# Reading a nanobody interface on a putative pre-16S rRNA nuclease

The surface this nanobody covers is made of a helix, the exposed edge of a β-sheet beside it, and a patch where the two ends of the target chain come together. It belongs to a putative pre-16S rRNA nuclease from Gemmataceae.

Target sequence: MTLPARGRLLGIDPGTVRIGLAVCDPDRIIASPHGTYERRSPDADAAFFRQLMKAEQIVGFVVGLPISLNDTEGPKAKESREFAMWLTAETGLPVAFSDERFTSSYAEDSLIAAGVRRDKRKGKRDRIAAQFILQAFLDVK

Starting nanobody: QVQLVESGGGLVQAGGSLRLSCAASGFTSRDYMVAWYRQAPGKEREWVAAILTESGTTKYADSVKGRFTISRDNAKNTVYLQMNSLKPEDTAVYYCYVTEFGPYWGQGTQVTVSA

Predicted complex (target, then binder):
């Protein structure tokens, strides 16, 4: 194993317009929402991620992968893989994927368990989707 | 379970060539990203190259463009890094990294380039 033994990961909910962001603690136990980023040009986006990785001491990324059991070749899955390759090329950091189907279920269940009202859950889900992408990754052994 | 076996490292004189291999098994998807990283003594780990295995799309770090080529043999489930025109600055432990649903790293293979 050549990854740092510890270090913060950045969870990413990739979108064409907005990118959801989450970070975890250095011991990789708990993911927390970080914010959103509105996409601009590829160069501006790369600068943003380079600045963010330094500011938050990120050692790797976790990107959501929207696949189904019957079709892993969907256009959105291909876009996520290309985003991950671009991110590695621009930052030099490793990227892993997290299955978005599990993160959608976890996000809703977690908001319900926390007592978040239904009307507030819809508004908050976009901001925490990256959190659940990252948390699902941290929970997989 | 995912298994990665790296090979092909060694000692070579400047200007020479080596080919690294990363044999991967245990994946259930045909399209995944394989990347090579390297770490020289006392330095941070540096990304070198990556390939998407189904599309064949590749990217390279500026320091290796034109000298290194990443490729894949899908029948053997193996990714190669052909390293030409090697320089002493290329001396490092080279790691294979495979992404699907979790980071999978190899143990690394040493490349030493003598002047």
């Amino acid at each position: 194993m050549t990854l740092p033994a510890r270090g913060r990961l950045l969870g990413i909910d990739p979108g064409t317009v907005r990118i959801g962001l989450a970070v975890c603690d250095p011991d990789r136990i708990i993911a927390s929402p970080h914010g959103t980023y509105e996409r601009r040009s590829p160069d501006a986006d790369a600068a943003f991620f380079r600045q963010l990785m330094k500011a938050e001491q990120i050692v790797g990324f976790v990107v959501g992968l929207p696949i189904s059991l019957n079709d892993t070749e969907g256009p959105k899955a291909k876009e996520s893989r290309e985003f991950a390759m671009w991110l590695t090329a621009e930052t030099g950091l490793p990227v892993a994927f997290s299955d978005e189907r599990f993160t959608s279920s976890y996000a809703e269940d977690s908001l319900i368990a926390a007592g978040v009202r239904r009307d507030k859950r819809k508004g908050k889900r976009d901001r925490i989707a990256a959190q659940f992408i990252l948390q699902a990754f941290l929970d997989v052994k | 379970q995912v298994q990665l076996v790296e090979s092909g490292g060694g000692l070579v004189q400047a200007g020479g060539s080596l080919r690294l291999s990363c044999a991967a098994s245990g994946f259930t998807s045909r399209d995944y990203m394989v990347a090579w990283y390297r770490q020289a003594p006392g330095k941070e780990r540096e990304w070198v190259a990556a390939i998407l295995t189904e599309s064949g799309t590749t990217k390279y770090a500026d320091s290796v463009k034109g000298r290194f080529t990443i490729s894949r043999d899908n029948a053997k489930n193996t990714v190669y890094l052909q390293m030409n025109s090697l320089k002493p600055e290329d001396t490092a432990v080279y790691y294979c990294y495979v992404t699907e649903f979790g980071p999978y790293w190899g143990q690394g293979t040493q490349v030493t380039v003598s002047a």

Residues are numbered sequentially along each chain, not by an antibody scheme. At the start, the binder's CDR1 and CDR2 loops lie along the target helix from Arg81 to Ala89. CDR3 follows the target from Pro94 to Asp99 and reaches its Leu3 and Phe137, while the binder's framework adds Tyr37, Trp47 and Trp105.

All structures and binding outcomes here come from computation, and none from measurement. Each candidate carries substitutions in the binder and is compared with the reference, the best design so far.

## Tyr32Phe + Leu52Gly + Tyr97Phe

What happens when two tyrosines lose their hydroxyls and a CDR2 leucine loses its side chain?

Prediction: The candidate ranks worse and is set aside. In the reference, Leu52 rests on target Arg81, Glu82 and Met85, Tyr97 hydrogen-bonds to the backbone of target Val95, and Tyr32 only grazes target Arg81. Lost packing or the lost bond could be responsible, but the candidate has no reliable pose to inspect.

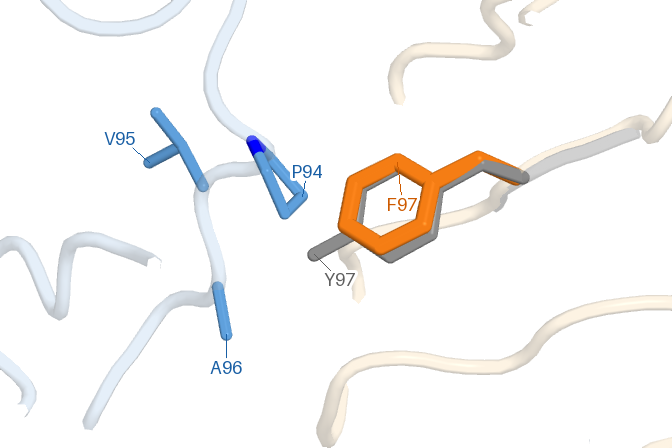
Tyr97Phe laid onto the reference pose, with the old side chain gray, the new one orange, and target Pro94, Val95 and Ala96 blue. Each close-up shows one of several predicted models, with close polar atoms joined by dashes; the discussion ignores those that don't recur across predictions.

## Leu52Met + Lys59Ile + Tyr97Leu

How do three nonpolar replacements across CDR2 and CDR3 fare?

Prediction: They come out behind, and the reference stays. Leu52 and Lys59 both lean on target Met85, and Tyr97 lies against target Pro94. Leucine cannot supply tyrosine's side-chain hydrogen bond, though with the new binding geometry uncertain, no single substitution can be blamed.

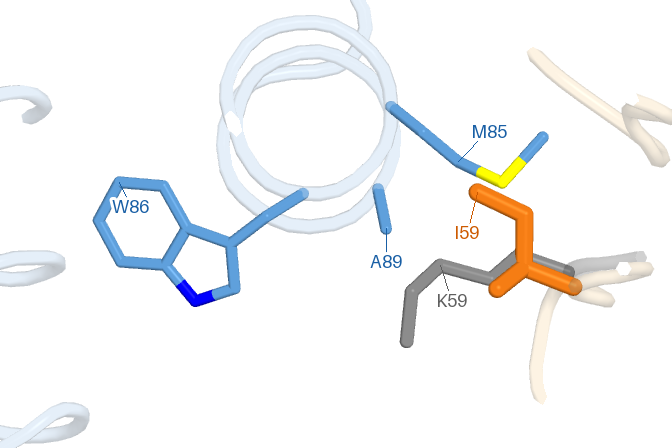
Lys59Ile beside target Met85, Trp86 and Ala89.

## Asp31Thr + Thr58Ile + Phe101Trp

What about a larger ring in CDR3, with a substitution in each of the other loops?

Prediction: The combination is computed to be unfavorable and is dropped. Asp31 contacts target Arg81, Thr58 brushes target Met85, and Phe101 sits among target Leu65, Ile67 and Phe97 through Asp99. Tryptophan may be too bulky there, but the candidate cannot be placed with confidence.

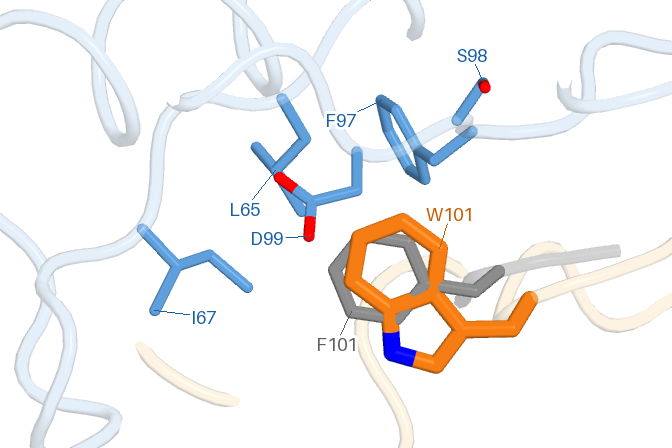
Phe101Trp among target Leu65, Ile67, Phe97, Ser98 and Asp99.

## Thr57Ile + Tyr97Arg + Phe101Glu

Suppose two CDR3 aromatics become charged and a CDR2 threonine becomes isoleucine. Which way does the ranking go?

Prediction: This candidate ranks worse, leaving the reference in place. Thr57 hardly reaches target Met85, whereas both aromatics cover largely nonpolar target surface. Burying charges there is plausibly costly, although no dependable pose confirms it.

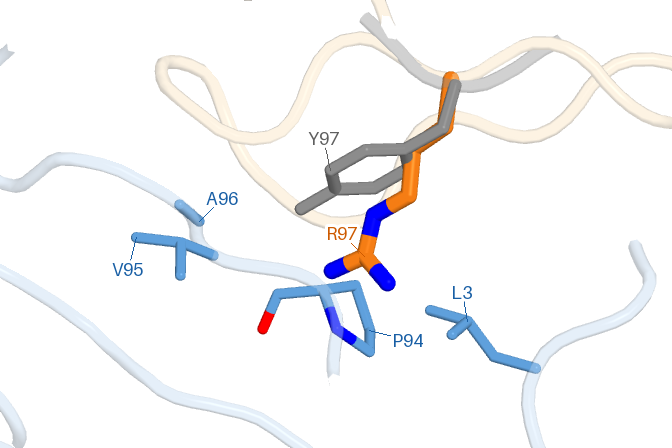
Tyr97Arg laid onto the reference pose, near target Leu3, Pro94, Val95 and Ala96.

## Tyr32His

Does a smaller, more polar ring in CDR1 matter?

Prediction: It is predicted to be neutral and is not kept. Histidine, like tyrosine, only skims target Arg81, which suggests a peripheral position. Binder Met33 picks up contact with target Ala84 without shifting the ranking.

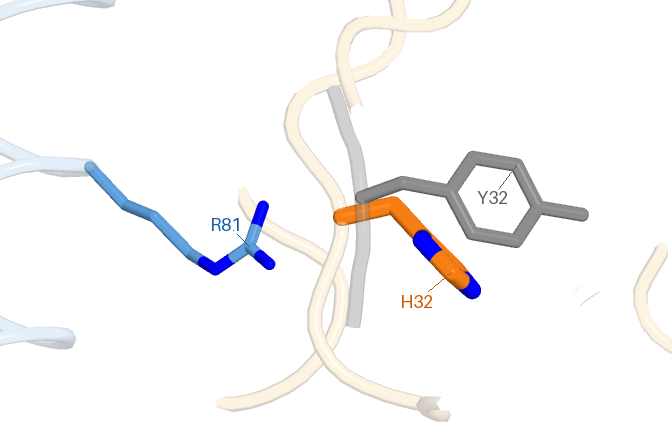
Tyr32His next to target Arg81.

## Tyr97Arg

What does arginine at binder position 97 do on its own?

Prediction: It is predicted to be deleterious, so tyrosine stays. The ring on target Pro94 and its bond to the target Val95 backbone give way to a long, charged side chain. No clear pose emerges, but arginine probably suits this nonpolar spot poorly.

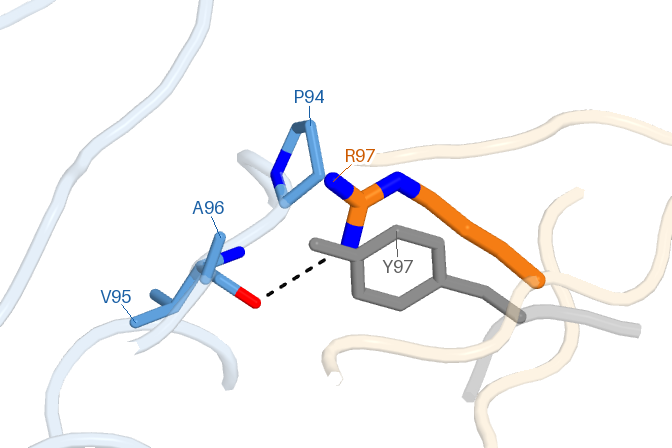
Tyr97Arg beside target Pro94, Val95 and Ala96.

## Tyr97Asn

And a short, uncharged amide in the same place?

Prediction: Asparagine ranks better and enters the reference. It gives up tyrosine's contacts with target Pro94 and Val95 and makes no lasting ones itself. Elsewhere, binder Met33 gains target Ala84, and Glu100 settles against target Arg81 and Phe97. Binder Thr99 loses its bond to target Val95, and Phe101 leaves target Leu65 and Ile67. CDR3 may be reseating, but this mixed exchange does not clearly explain the gain.

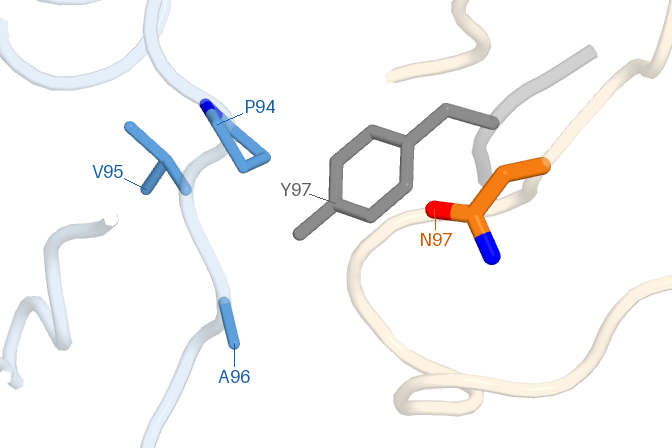
Tyr97Asn beside target Pro94, Val95 and Ala96.

## Arg30His + Ala50Tyr + Glu100Ile

What follows from replacing two charged residues and enlarging a CDR2 alanine?

Prediction: The candidate comes out far behind and is discarded. In the reference, Arg30 forms salt bridges with target Asp71 and Glu73, Glu100 forms one with target Arg81, and Ala50 touches target Met85. Lost charge pairing and crowding by tyrosine are both possible causes, as the new pose is unresolved.

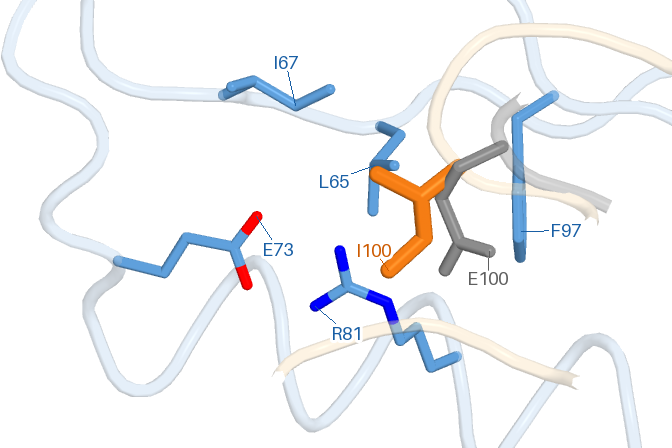
Glu100Ile laid onto the reference pose, near target Glu73, Arg81 and Phe97.

## Gly102Leu

What if a CDR3 glycine acquires a branched side chain?

Prediction: Leucine ranks far better and is carried forward with Asn97. Glycine has no persistent partner, while leucine reaches target Thr2 and Phe137. Covering that aromatic surface is a likely source of the gain. Contacts also shift elsewhere: binder Lys59 meets target Trp86, Arg30 hydrogen-bonds to the target Asp71 backbone, and Tyr37 leaves target Pro94.

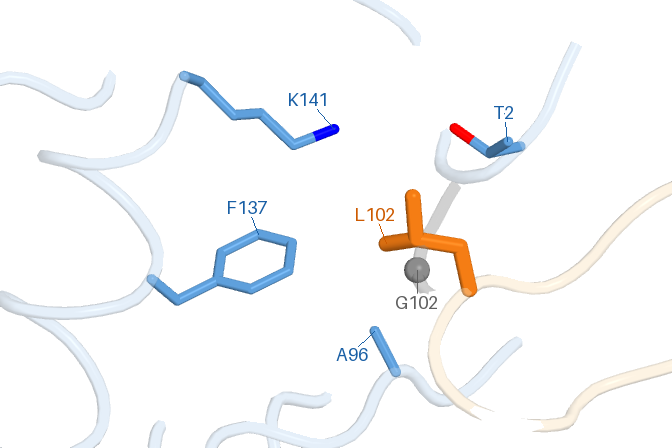
Gly102Leu with target Thr2, Ala96, Phe137 and Lys141.

## Ala50Phe

How does the interface respond to a phenyl ring at the base of CDR2?

Prediction: The substitution is computed to be strongly unfavorable, and alanine remains. Its methyl group already meets target Met85, so a ring probably has no room. The candidate lacks a trustworthy pose, but crowding would also fit the earlier result involving Ala50Tyr.

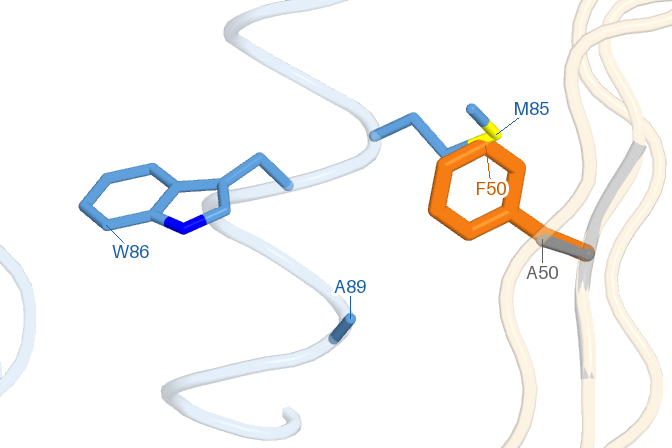
Ala50Phe laid onto the reference pose, by target Met85, Trp86 and Ala89.

## Phe101Leu

What changes when binder position 101 goes from aromatic to aliphatic?

Prediction: The candidate ranks about level, so phenylalanine is retained. In the current reference, the ring touches target Leu65 and Ile67. Leucine loses those contacts but keeps the main-chain hydrogen bond with target Phe97, and binder Trp105 gains target Pro94. The ring itself appears dispensable.

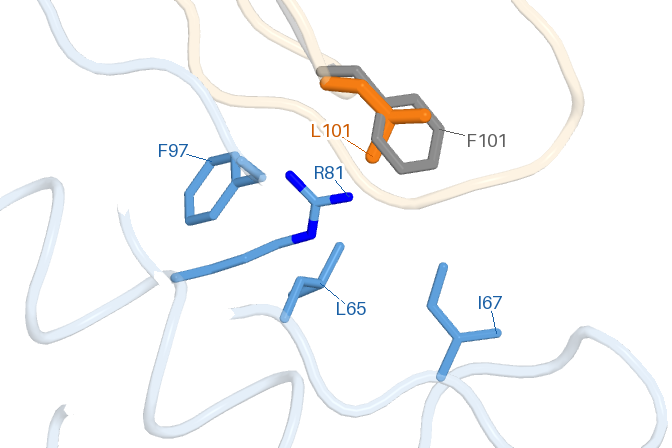
Phe101Leu among target Leu65, Ile67, Arg81 and Phe97.

## Arg30Lys + Asp31Asn + Met33Phe

How do three fairly conservative CDR1 substitutions add up?

Prediction: Together they rank worse and are not adopted. Asn31 adds a hydrogen bond to target Glu73, and Phe33 extends from target Met85 to Ala84 and Phe97. Lys30, however, keeps none of arginine's contacts with target Ile67, Asp71 and Glu73. That loss may outweigh the additions, though the effects are not separated.

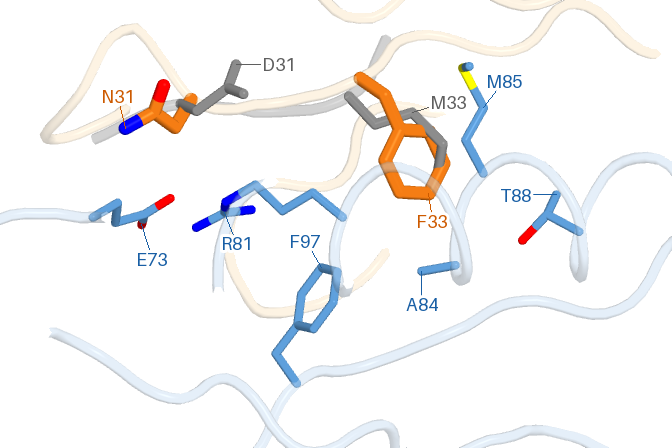
Asp31Asn and Met33Phe with target Glu73, Arg81, Ala84, Met85 and Phe97.

## Arg30Ser + Thr57Ser + Leu102Gln

What about an uncharged polar replacement in each loop?

Prediction: The set is predicted to be neutral, and the reference is unchanged. Ser30 loses arginine's salt bridges, while Gln102 keeps target Phe137 but not Thr2. Binder Ser57 trades packing on target Met85 for a hydrogen bond to target Glu82, which binder Ser55 also bonds. These bonds may offset the losses; in any case, Arg30 is replaceable in this company.

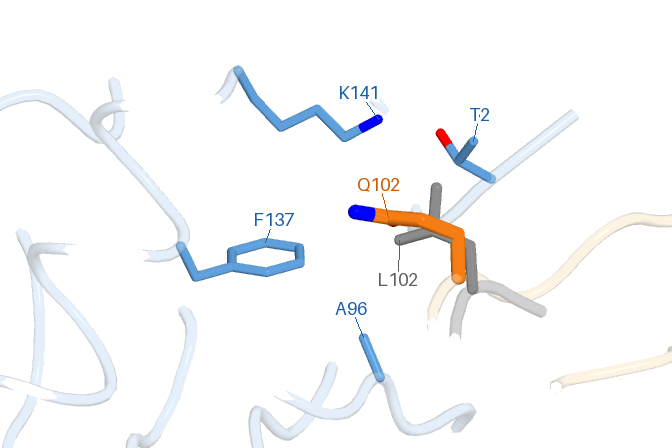
Leu102Gln with target Thr2, Ala96, Phe137 and Lys141.

## Asp31Ile

Where does a hydrophobic residue in place of the CDR1 aspartate lead?

Prediction: It comes out behind, and aspartate is kept. Isoleucine lies against target Glu73 and Arg81, but the backbone hydrogen bond to that arginine disappears. Neighboring binder Arg30 also loses its bonds to target Asp71, suggesting that isoleucine unsettles this polar corner.

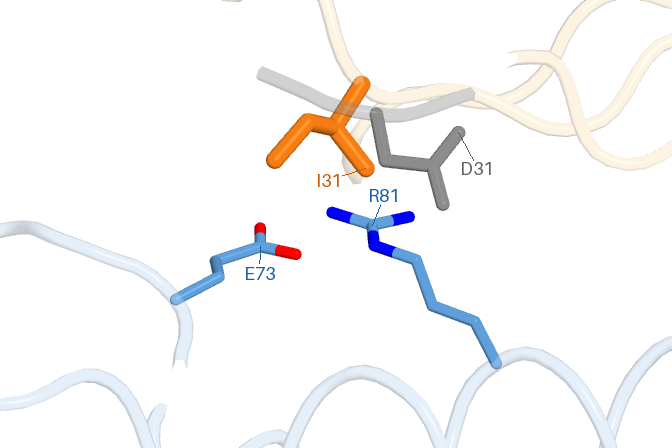
Asp31Ile beside target Glu73 and Arg81.

## Lys59Arg + Phe101Arg + Leu102Pro

What do two arginines and a CDR3 proline bring?

Prediction: The candidate ranks far worse and goes no further. Arg59 keeps target Met85 and Trp86 but loses Ala89. Arg101 touches target Phe97 and Ser98, without the earlier main-chain bond or the packing on target Leu65 and Ile67. Pro102 gives up target Thr2 and Phe137. Disrupted pairing between CDR3 and the sheet edge is a reasonable reading.

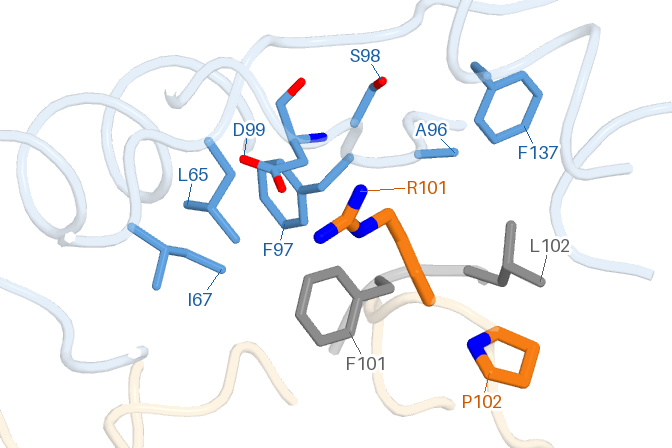
Phe101Arg and Leu102Pro with target Leu65, Ile67, Phe97, Ser98 and Phe137.

## Leu52Arg + Ser55Gly + Phe101Ser

Now put arginine and glycine in CDR2 and serine in CDR3. What results?

Prediction: The trio is computed to be unfavorable, so the reference holds. Arg52 bonds to the backbone of target Lys78, but neither it nor Gly55 maintains contact with target Glu82. Ser101 preserves the main-chain bond to target Phe97 while losing target Leu65 and Ile67. Since Phe101Leu loses those too without penalty, that packing alone is an unlikely explanation.

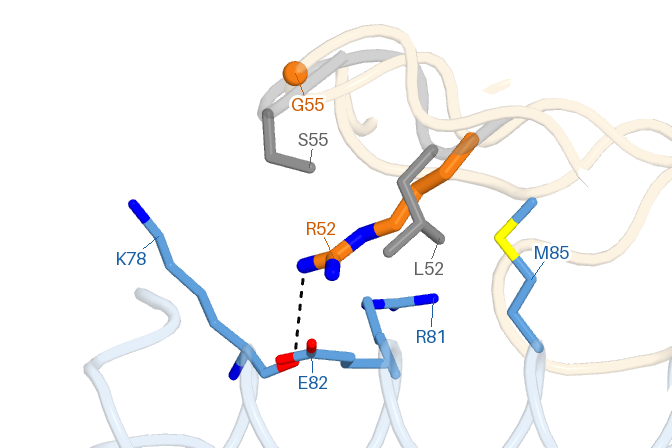
Leu52Arg and Ser55Gly with target Lys78, Arg81, Glu82 and Met85.

## Arg30Lys + Ile51Val + Pro103Val

How does lysine in CDR1 combine with a valine in each of the other loops?

Prediction: The combination is predicted to be strongly deleterious and is rejected. Lys30 again loses arginine's contacts, and binder position 51 remains marginal. Val103 retains target Thr2, Leu3 and Ala96 but loses Val95, while binder Leu102 and Tyr104 slip off target Thr2. Proline's rigidity may help position CDR3, though it is not tested alone.

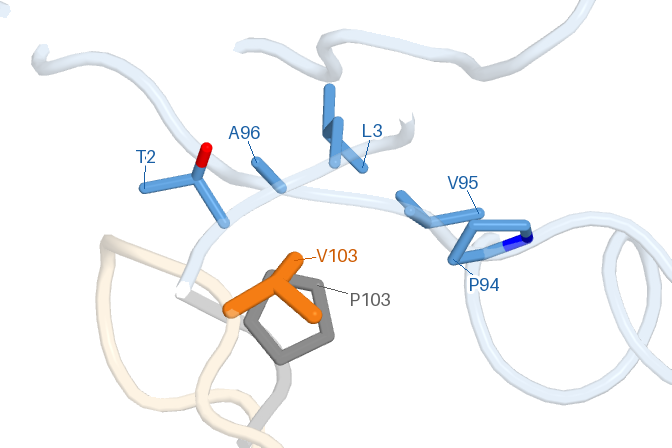
Pro103Val with target Thr2, Leu3, Pro94, Val95 and Ala96.

## Met33Phe + Asn97Tyr + Phe101Met

What if methionine and phenylalanine trade places and tyrosine returns to binder position 97?

Prediction: This candidate comes out ahead and becomes the reference. Phe33 spreads from target Met85 onto Ala84, Thr88 and Val95. Tyr97 recovers target Pro94 and the bond to the target Val95 backbone. Met101 keeps the main-chain bond and lies along target Leu65, Phe97, Ser98 and Asp99. Broader packing may outweigh the accompanying loss of binder Arg30's salt bridges. No one substitution earns the credit, and the earlier advantage of asparagine over tyrosine may depend on its neighbors.

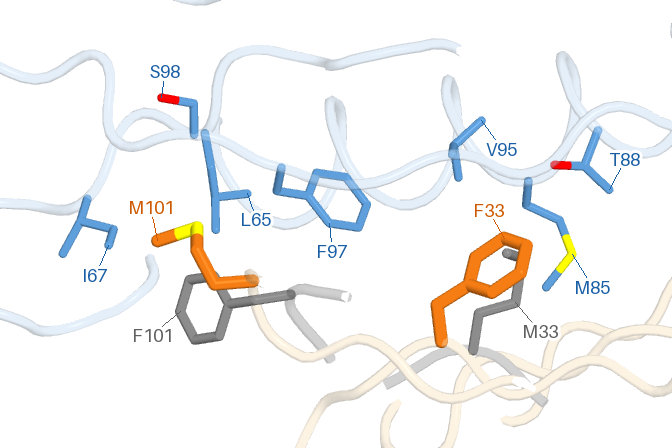
Phe101Met and Met33Phe with target Leu65, Met85, Thr88, Val95 and Phe97.

## The final design: Met33Phe + Phe101Met + Gly102Leu

The best design overall: QVQLVESGGGLVQAGGSLRLSCAASGFTSRDYFVAWYRQAPGKEREWVAAILTESGTTKYADSVKGRFTISRDNAKNTVYLQMNSLKPEDTAVYYCYVTEMLPYWGQGTQVTVSA

It ranks far better than the starting nanobody, and its interface is predicted with confidence.

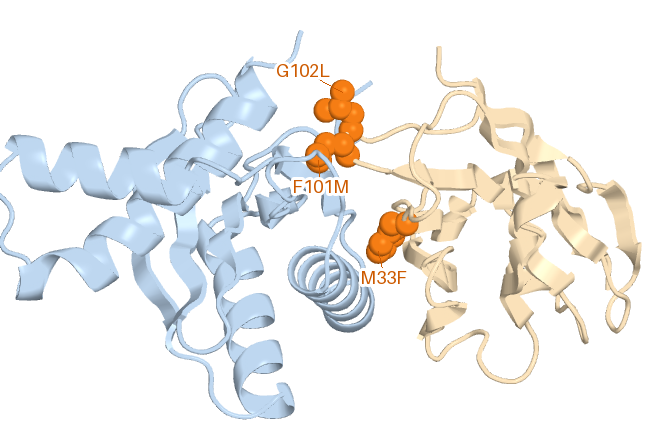
The final complex, with the target pale blue, the binder pale orange, and the side chains from Met33Phe, Phe101Met and Gly102Leu as orange spheres.

## What does this target want from a binder?

Along the sheet edge, the predictions favor a CDR3 that pairs its backbone with target Phe97 and carries a medium-sized hydrophobic side chain at binder position 101: methionine, phenylalanine or leucine. Binder Leu102, covering target Phe137, gives the clearest single predicted gain, and Pro103 packs beside it. Binder position 97 accepts tyrosine or asparagine, depending on context.

Along the helix, they favor enclosing target Met85 with a hydrophobic residue at binder position 33, a small Ala50, Leu52 and the long chain of Lys59. Binder Trp47 covers the end of the helix, small hydroxyl side chains at binder positions 55 and 57 bond to target Glu82, and binder Asp31 rests against target Arg81.

Single substitutions in the binder argue against a bulky ring at 50, arginine at 97 and isoleucine at 31. More tentatively, because they appear only in combinations, the predictions also disfavor charge, serine or tryptophan at 101, proline at 102, lysine at 30, and replacing Leu52 or Pro103.